# Design review: a minibinder against an HSF-type DNA-binding domain

The target was an HSF-type DNA-binding domain-containing protein from Tetrapoda.

Target sequence: MEGASTVVSGFLAKLWALVDDSSTDDVIGWSRNGQSFSILDEQKFAKELLPKYFKHNNLSSFVRQLNMYGFHKVVAVDSGVAAPEKTMTIEFQHSFFKQGEPNLLENIKRKVQSPCFHGHILW

Starting binder sequence: SEDEQYEEYMKLFSMLDFAMKNVDRMSREEARSFAREFLRRVRRLRVYDPEVESVLRRLRRKLQ

Here is the predicted structure of the unmutated complex.
């Protein structure tokens, strides 16, 4: 993953590994036949897994990173929910983030804002 | 490095969380200082985030 080549973001590589880890499926795992992933227990995820993989415990910051890479929050629909119904489940999807397809991660690009967009906000 | 850039995003997001909770209660002087640093980081990192835009609008209104 080091060097001058086109490489997968460390965030994405860690995220994929975390989601694919079956030992954490009670907290975060694949859903919709591996087409998306879900966080099933937000508090446990933020307190136990975020520090281990991402060195912070702030769920909002994690979600903002997902948004910056173009993940979309999936509206709560009846498919892909394997755990008992709880309002704490949140689900994210990206066309290139799929179970069994780590090679697609290189296609995930970070969104950026044009510097001109913020230039008119002067104080 | 990627780790350094990641840490800079986390710092910006921490500032964003703070602003979301506190901007209405900032004094004008506090808001001006915060806005200067916040906008500098947003521009440097080229952040794309709707909450950043909302906070920037709230700061602008407070400072006008």
């Amino acid at each position: 993953m080091e060097g001058a080549s086109t490489v997968v973001s460390g965030f994405l590589a860690k995220l994929w590994a975390l989601v694919d880890d079956s030992s954490t499926d009670d907290v975060i795992g694949w859903s919709r036949n591996g087409q998306s992933f879900s966080i099933l227990d937000e508090q446990k995820f933020a307190k136990e897994l975020l520090p281990k993989y991402f060195k912070h415990n702030n769920l909002s910051s994690f979600v903002r990173q997902l948004n910056m890479y173009g993940f979309h929050k999936v509206v709560a629909v009846d498919s892909g929910v394997a755990a008992p119904e709880k309002t704490m489940t949140i689900e994210f999807q990206h066309s290139f983030f799929k179970q069994g397809e780590p090679n697609l991660l290189e296609n995930i690009k970070r969104k950026v804002q044009s510097p001109c967009f913020h230039g008119h906000i002067l104080w | 490095s990627e780790d350094e850039q990641y840490e800079e995003y986390m710092k910006l997001f921490s500032m964003l969380d703070f602003a979301m909770k506190n901007v209405d209660r900032m004094s004008r002087e506090e808001a001006r200082s915060f806005a200067r640093e916040f906008l500098r980081r947003v521009r440097r990192l080229r952040v794309y985030d709707p909450e950043v835009e909302s906070v920037l609008r709230r700061l602008r209104r407070k400072l006008q």

All structures and outcomes described here were computed predictions, untested by experiment.

## Step 1: glutamate 53 to glutamine

Glu53, in the binder's third helix, lay against target Phe117 and hydrogen-bonded to His118. Its mutation to glutamine was predicted to be neutral, and the starting design remained the parent, the best design so far. Gln53 only grazed Phe117, suggesting that the charge and hydrogen bond had contributed little.

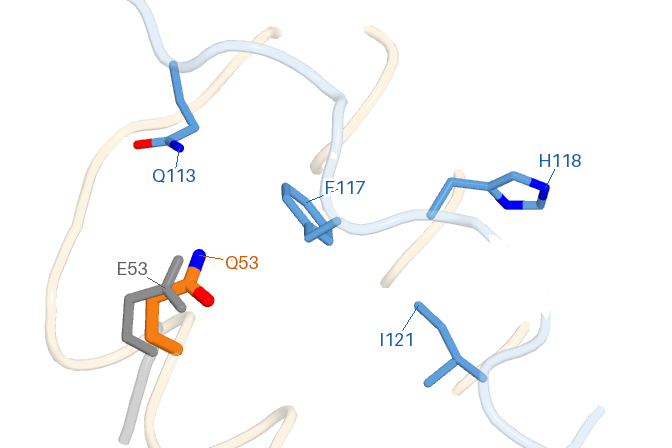
Glutamate 53 to glutamine near target Phe117 and His118, with the old side chain gray, the new one orange and target residues blue. In every panel, a dashed line is a polar contact in that particular model; only those that persist from model to model count as bonds in the text.

## Step 2: methionine 10 to valine, leucine 16 to methionine, aspartate 17 to asparagine

In the binder's first helix, Met10 touched target His56, Ser61 and Gln65, and Leu16 touched target Arg64. Asp17 hydrogen-bonded to target Asn58 and formed a salt bridge with Arg64. Together the mutations were predicted to weaken binding severely and were dropped. The variant could not be placed reliably. Shortening Met10 or removing the charge of Asp17 may have hurt, but neither was tested alone.

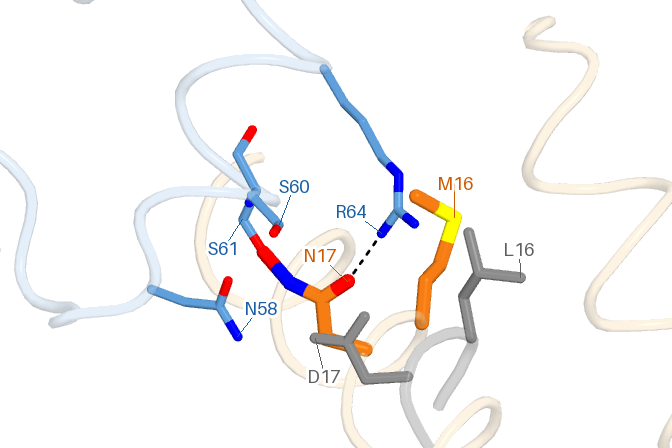
Aspartate 17 to asparagine and leucine 16 to methionine, with target Asn58 and Arg64.

## Step 3: phenylalanine 13 to leucine

The binder's Phe13, in helix 1, rested on target Ser61, Arg64, Gln65 and Met68. With leucine there, the design was predicted to bind far worse, and the parent stood. No dependable binding geometry emerged. Since leucine is also hydrophobic, the size and flat shape of the ring probably mattered against this target helix.

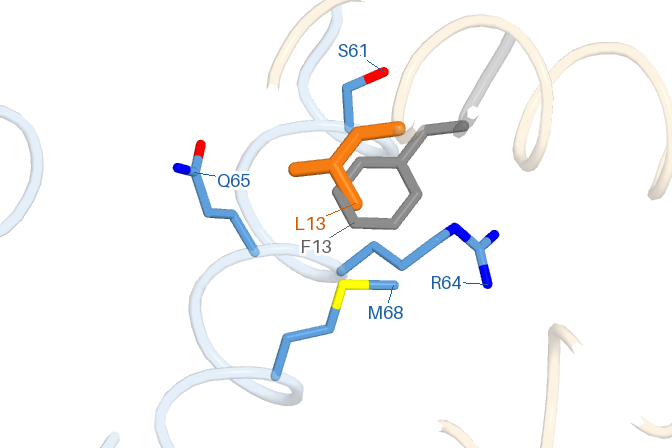
Phenylalanine 13 to leucine, with target Ser61, Arg64, Gln65 and Met68.

## Step 4: glutamine 5 to leucine, tyrosine 6 to aspartate

Early in binder helix 1, Gln5 brushed target Arg110. Tyr6 lay against target Phe54, His56 and Gln65, hydrogen-bonding to His56 and the Phe54 backbone. The pair of mutations was predicted to improve binding and gave the new parent.

The binder shifted. Leu5 leaned on target Arg110, while Asp6 formed a salt bridge with that arginine and hydrogen-bonded to target Ser9 and Tyr69. Binder Glu2 also paired with Arg110, and binder Asp3 took over its bond to the target Gly10 backbone. The binder lost the Tyr9 hydrogen bond to target Arg110 and the Asp17 salt bridge to target Arg64. Surrounding Arg110 with acids and a nonpolar contact plausibly outweighed the losses, though neither mutation could be credited alone.

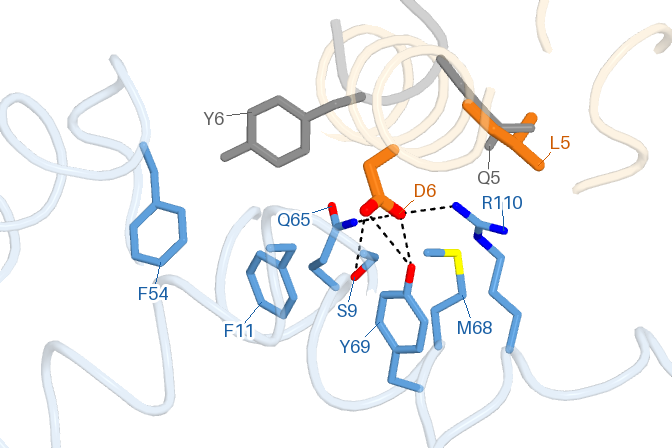
Tyrosine 6 to aspartate and glutamine 5 to leucine, with target Ser9, Phe54, Tyr69 and Arg110.

## Step 5: leucine 59 to methionine

Leu59, in binder helix 3, sat against target Trp123. Methionine made no appreciable difference to predicted binding and was not kept. It had no lasting target contact, and binder Tyr48 left target Phe117, so both interactions appeared dispensable in this parent.

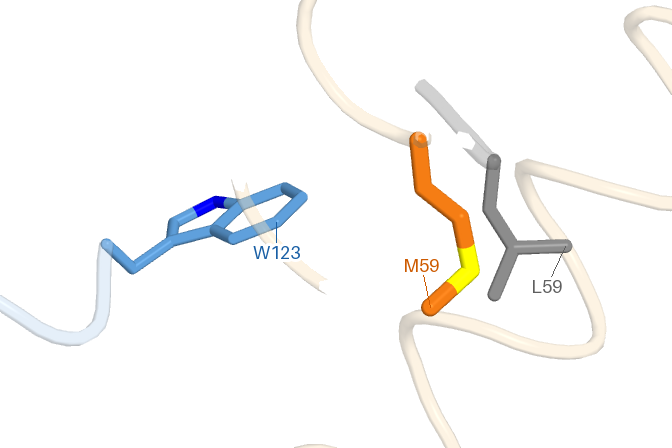
Leucine 59 to methionine beside target Trp123.

## Step 6: methionine 20 to tyrosine

Met20, in binder helix 1, scarcely reached target Arg64. Tyrosine was predicted to be neutral, leaving the parent unchanged. The ring found no steady partner, although binder Tyr48 gained contact with target His118. Position 20 was probably too peripheral to matter much.

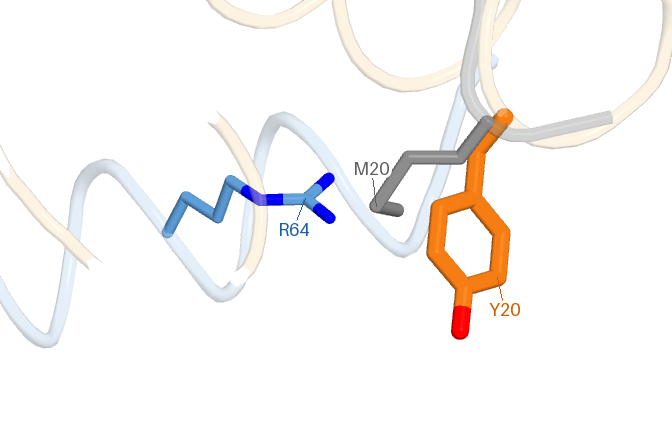
Methionine 20 to tyrosine near target Arg64.

## Step 7: aspartate 3 to serine, arginine 43 to glutamate

Asp3, in binder helix 1, hydrogen-bonded to the target Gly10 backbone, while Arg43, in helix 2, grazed target Trp123. The combination was predicted to destabilize the complex greatly and was discarded. Its structure was too uncertain to interpret. Serine may have been too short for the backbone bond, or the charge reversal may have been unfavorable.

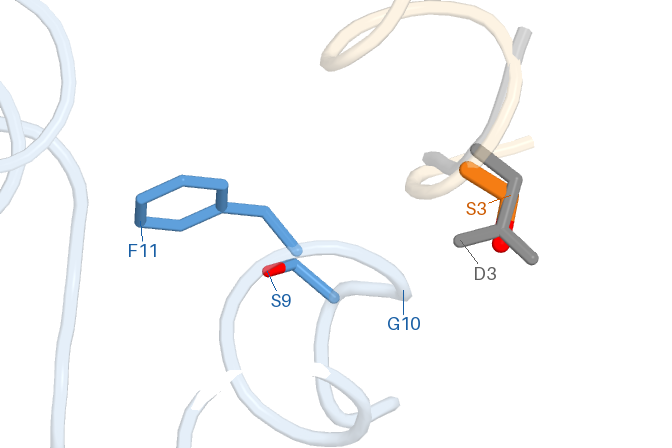
Aspartate 3 to serine, with target Ser9, Gly10 and Phe11.

## Step 8: glutamate 2 to asparagine

Glu2, at the start of binder helix 1, touched target Ser9 and held Arg110 through a salt bridge and a hydrogen bond from its own backbone. Asparagine was predicted to impair binding, so glutamate stayed. Asn2 kept the backbone bond but replaced the salt bridge with a hydrogen bond, making the missing charge the likely cause. The Ser9 contact also disappeared, as did that between binder Glu53 and target Ile121.

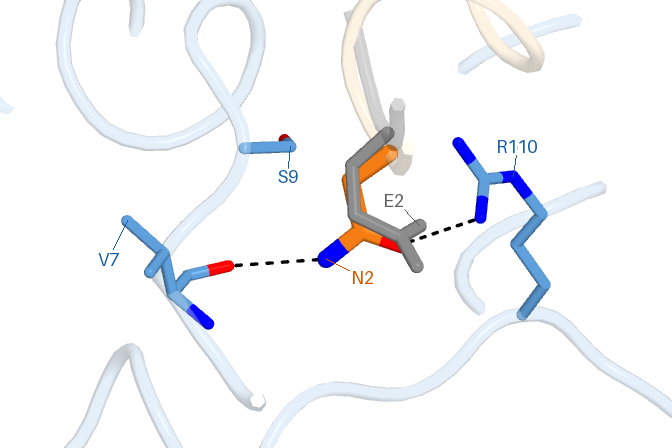
Glutamate 2 to asparagine, with target Ser9 and Arg110.

## Step 9: alanine 19 to glycine, alanine 35 to valine, valine 47 to phenylalanine

Ala35, in binder helix 2, touched target Trp123. The binder's Ala19, in helix 1, and Val47, in a loop, had no consistent target contact. This variant was predicted to bind better and became the parent.

Val35 still met target Trp123, Phe47 brushed target Gln113, and Gly19 stayed off the interface. Binder Glu2 lost contact with target Ser9, and binder Glu53 with target Ile121. Valine may have fitted the tryptophan more fully, but the contacts did not clearly explain the gain or single out a mutation.

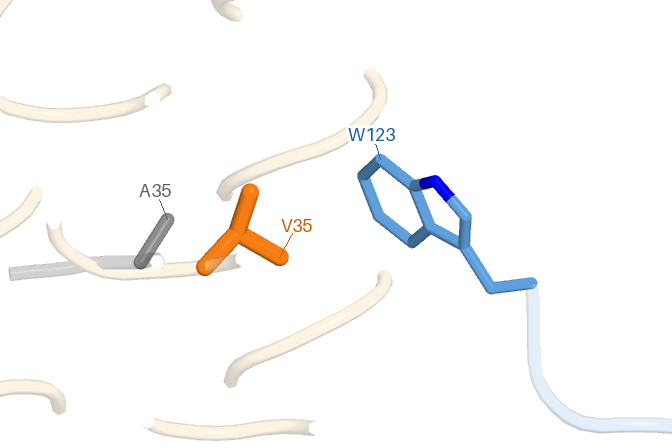
Alanine 35 to valine beside target Trp123.

## Step 10: leucine 5 to tryptophan, phenylalanine 13 to tyrosine

In binder helix 1, Leu5 lay on target Arg110, and Phe13 on target Ser61, Arg64 and Gln65. Enlarging both was predicted to be strongly deleterious, and neither mutation was retained. No credible arrangement of the complex was found. A buried hydroxyl at position 13 or crowding at position 5 could have been responsible.

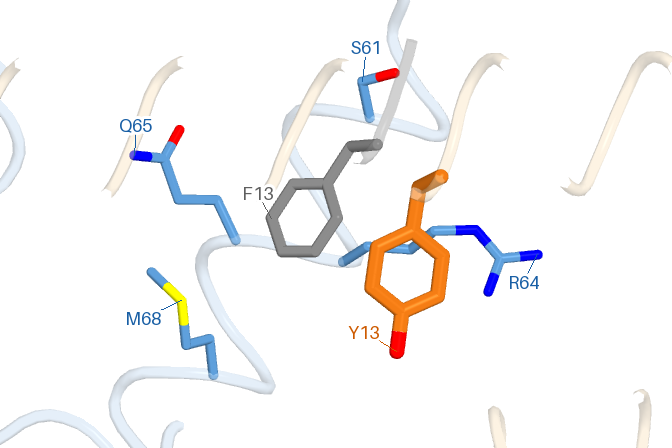
Phenylalanine 13 to tyrosine, with target Ser61, Arg64, Gln65 and Met68.

## Step 11: aspartate 17 to threonine, leucine 56 to valine

Asp17, in binder helix 1, hydrogen-bonded to target Asn58, and Leu56, in helix 3, touched target Trp123. The mutations were predicted to weaken binding and were set aside. Thr17 bonded to target Ser60 and Arg64 instead, while Val56 only skimmed target Ile121. Binder Leu59 and Leu63 also lost Trp123. That loosening may have outweighed new contacts with target Ser9 and Leu122, although threonine could have shared the blame.

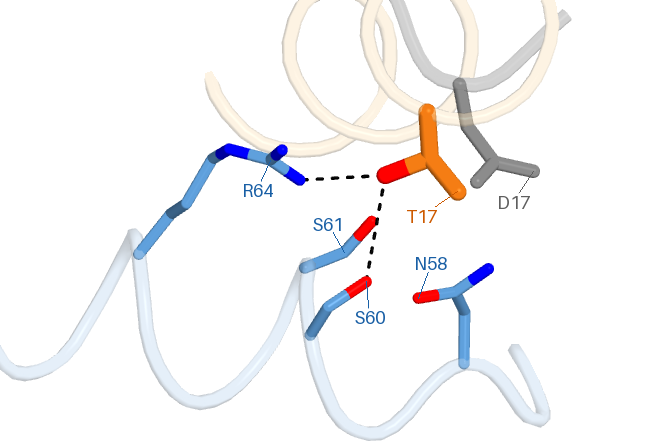
Aspartate 17 to threonine, with target Asn58, Ser60 and Arg64.

## Step 12: aspartate 3 to glutamine

The binder's Asp3 still hydrogen-bonded to the target Gly10 backbone. Glutamine was predicted to destabilize the complex, and aspartate was retained. Gln3 made no persistent contact, suggesting that a short carboxylate suited this backbone site, consistent with the serine-containing variant in step 7.

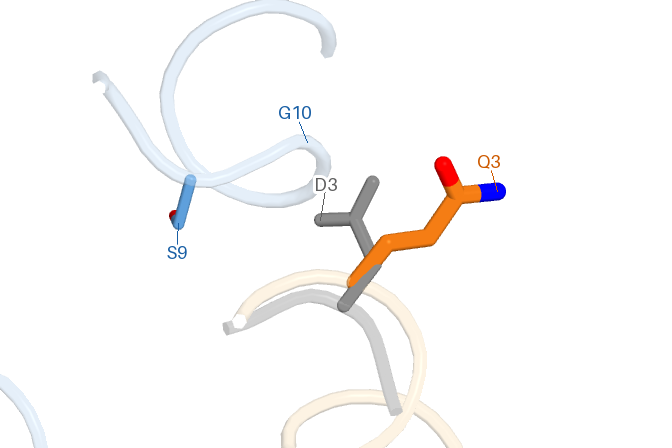
Aspartate 3 to glutamine, with target Ser9 and Gly10.

## Step 13: aspartate 6 to isoleucine, leucine 39 to phenylalanine, leucine 59 to isoleucine

Binder Asp6 engaged target Tyr69 and Arg110, while Leu39 and Leu59, in binder helices 2 and 3, touched target Trp123. The set was predicted to impair binding severely and was rejected. The binder's position became uncertain. Isoleucine could not have supplied the salt bridge or hydrogen bond of Asp6, but the reshaped side chains near Trp123 might also have hurt.

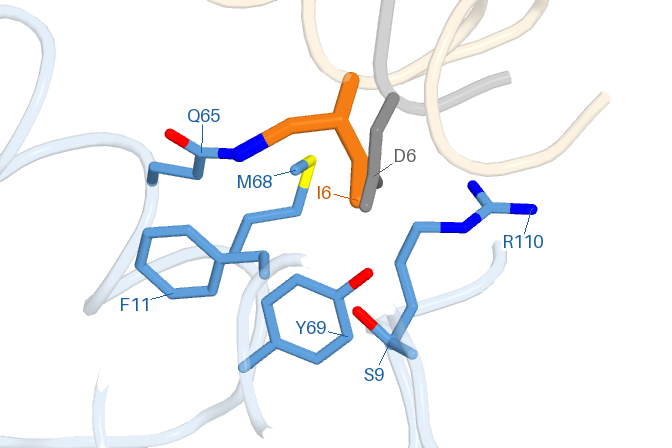
Aspartate 6 to isoleucine, with target Ser9, Tyr69 and Arg110.

## Step 14: arginine 46 to leucine, tyrosine 48 to asparagine

In the loop between binder helices 2 and 3, Arg46 and Tyr48 lightly touched target Gln113, with Tyr48 also grazing target Gly119. The variant was predicted to bind far worse, so the parent stood. No trustworthy complex resulted. Such faint contacts did not explain the loss, which might have reflected a change in the loop's shape.

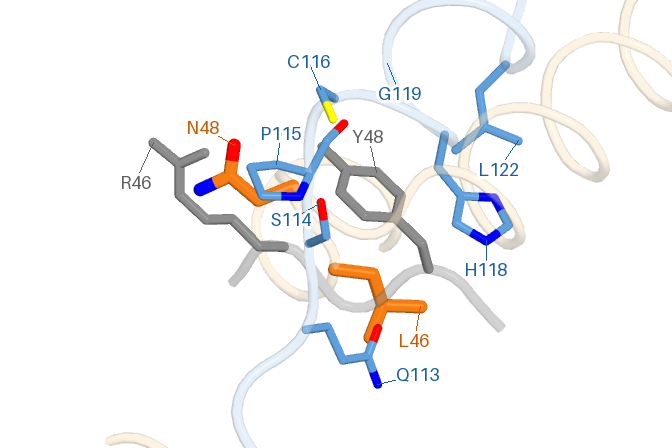
Tyrosine 48 to asparagine and arginine 46 to leucine, overlaid on the parent's pose near target Gln113 and Gly119.

## Step 15: glutamate 51 to aspartate

Glu51, in binder helix 3, formed a salt bridge with target Arg64. Shortening it to aspartate was predicted to strengthen binding, and the mutation was carried forward. Asp51 kept the bridge and also nestled against the arginine, probably giving a closer fit with a less flexible side chain.

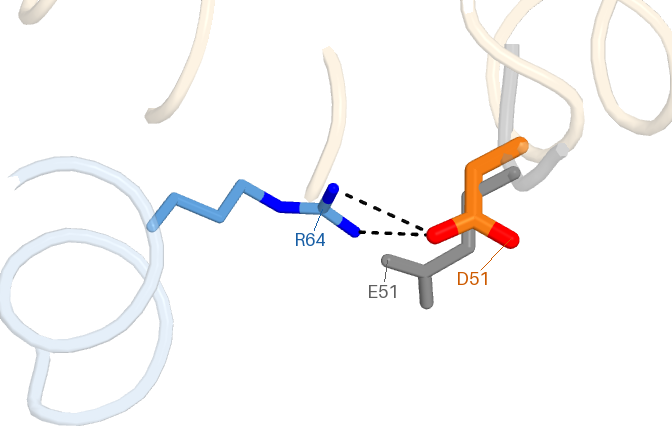
Glutamate 51 to aspartate beside target Arg64.

## Step 16: leucine 5 to arginine, arginine 46 to glutamine, leucine 59 to phenylalanine

Binder Leu5 rested on target Arg110, loop residue Arg46 brushed target Gln113, and binder Leu59 met target Trp123. These mutations were predicted to be deleterious and were dropped. Arg5 placed a positive charge beside Arg110, making repulsion a plausible contributor. Gln46 only grazed target Gln113 and His118, and Phe59 hardly reached Trp123, which may have added to the cost.

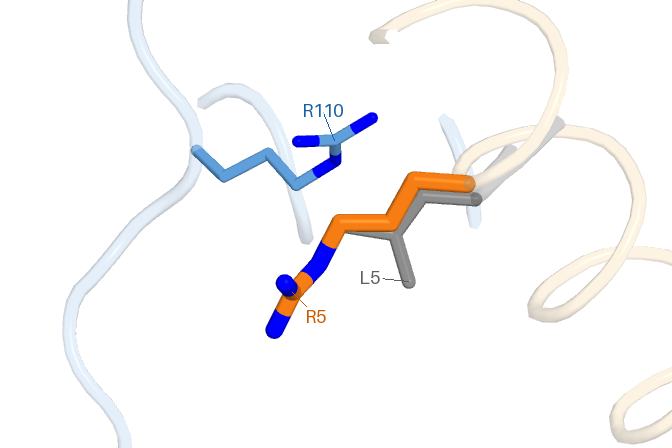
Leucine 5 to arginine beside target Arg110.

## Step 17: glutamate 8 to alanine, leucine 39 to valine, phenylalanine 47 to valine

Glu8, in binder helix 1, had no stable target contact. Binder Leu39 touched target Trp123, and loop residue Phe47 skimmed target Gln113. Trimming all three was predicted to weaken binding, and the parent was kept.

Ala8 and Val47 changed little at the interface, but Val39 left Trp123 and merely brushed target Ile121. Binder Leu59 lost Trp123 too, and binder Tyr48 lost Ile121. Poorer hydrophobic packing probably outweighed new hydrogen bonds to target Ser9, Gln65 and Ser61, though no mutation was isolated.

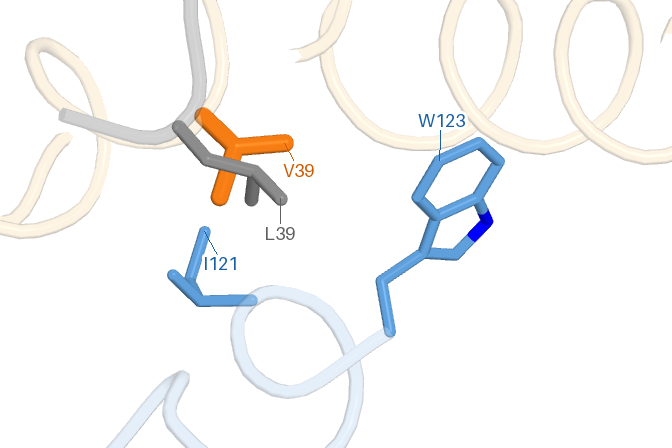
Leucine 39 to valine, with target Ile121 and Trp123.

## Step 18: serine 14 to leucine

Ser14, in binder helix 1, made only marginal contact with target Ser61. Leucine was predicted to stabilize the complex and entered the parent. It spread across target His56, Asn58 and Ser61, and binder Asp6 regained its hydrogen bond to target Ser9. The larger nonpolar side chain likely covered surface that serine could not reach, and may also have steadied the helix.

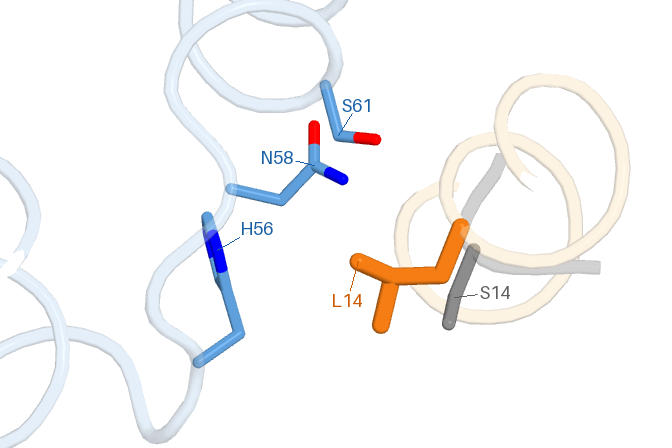
Serine 14 to leucine, with target His56, Asn58 and Ser61.

## Step 19: methionine 10 to isoleucine, valine 35 to glycine, glutamate 53 to leucine

Binder Met10 touched target His56, Ser61 and Gln65. In the other binder helices, Val35 met target Trp123 and Glu53 met target Phe117. The combination was predicted to leave binding about the same and was not adopted. Ile10 lost Gln65, Gly35 lost steady contact, and Leu53 moved onto target Ile121. Binder Asp6 also lost its bond to target Ser9. The new hydrophobic contact may have offset the losses, or each effect may have been small.

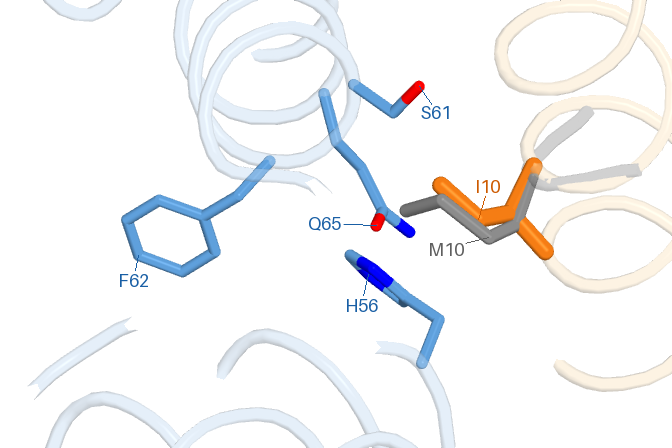
Methionine 10 to isoleucine, with target His56, Ser61 and Gln65.

## The final design and what the target wanted

The best design came from step 18: SEDELDEEYMKLFLMLDFGMKNVDRMSREEARSFVREFLRRVRRLRFYDPDVESVLRRLRRKLQ

It carried glutamine 5 to leucine, tyrosine 6 to aspartate, serine 14 to leucine, alanine 19 to glycine, alanine 35 to valine, valine 47 to phenylalanine and glutamate 51 to aspartate. It was predicted to bind far better than the starting design, with a confidently modelled interface.

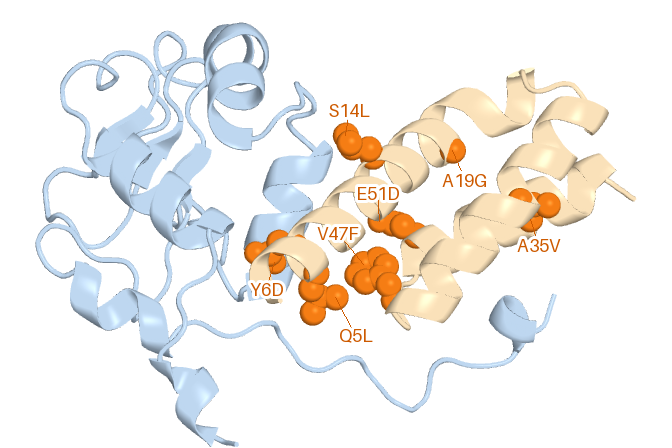
The final complex, with the target pale blue, the binder pale orange and side chains that differ from the start as orange spheres.

The predictions favored an acidic start to binder helix 1, with Glu2 and Asp6 paired to target Arg110, Asp3 on the target Gly10 backbone, and a nonpolar Leu5 alongside. Further along, they favored phenylalanine at binder position 13 against the target helix bearing Ser61 to Met68, and leucine at 14 over target His56 and Asn58. Binder Asp17 supplied nearby hydrogen bonds, and aspartate suited position 51 better than glutamate as a partner for target Arg64.

Around target Trp123, the favored design placed aliphatic side chains at binder positions 35, 39, 56, 59 and 63. Positions 20, 53 and 59 each tolerated a single substitution. The predictions argued against neutralizing the binder's Glu2 or Asp3 and against replacing its Phe13 ring with leucine. Less directly, because these mutations came in combinations, they disfavored a positive charge at 5, loss of the acid at 6 or 17, shortening Leu39 or Leu56, and replacing Arg46 and Tyr48 together.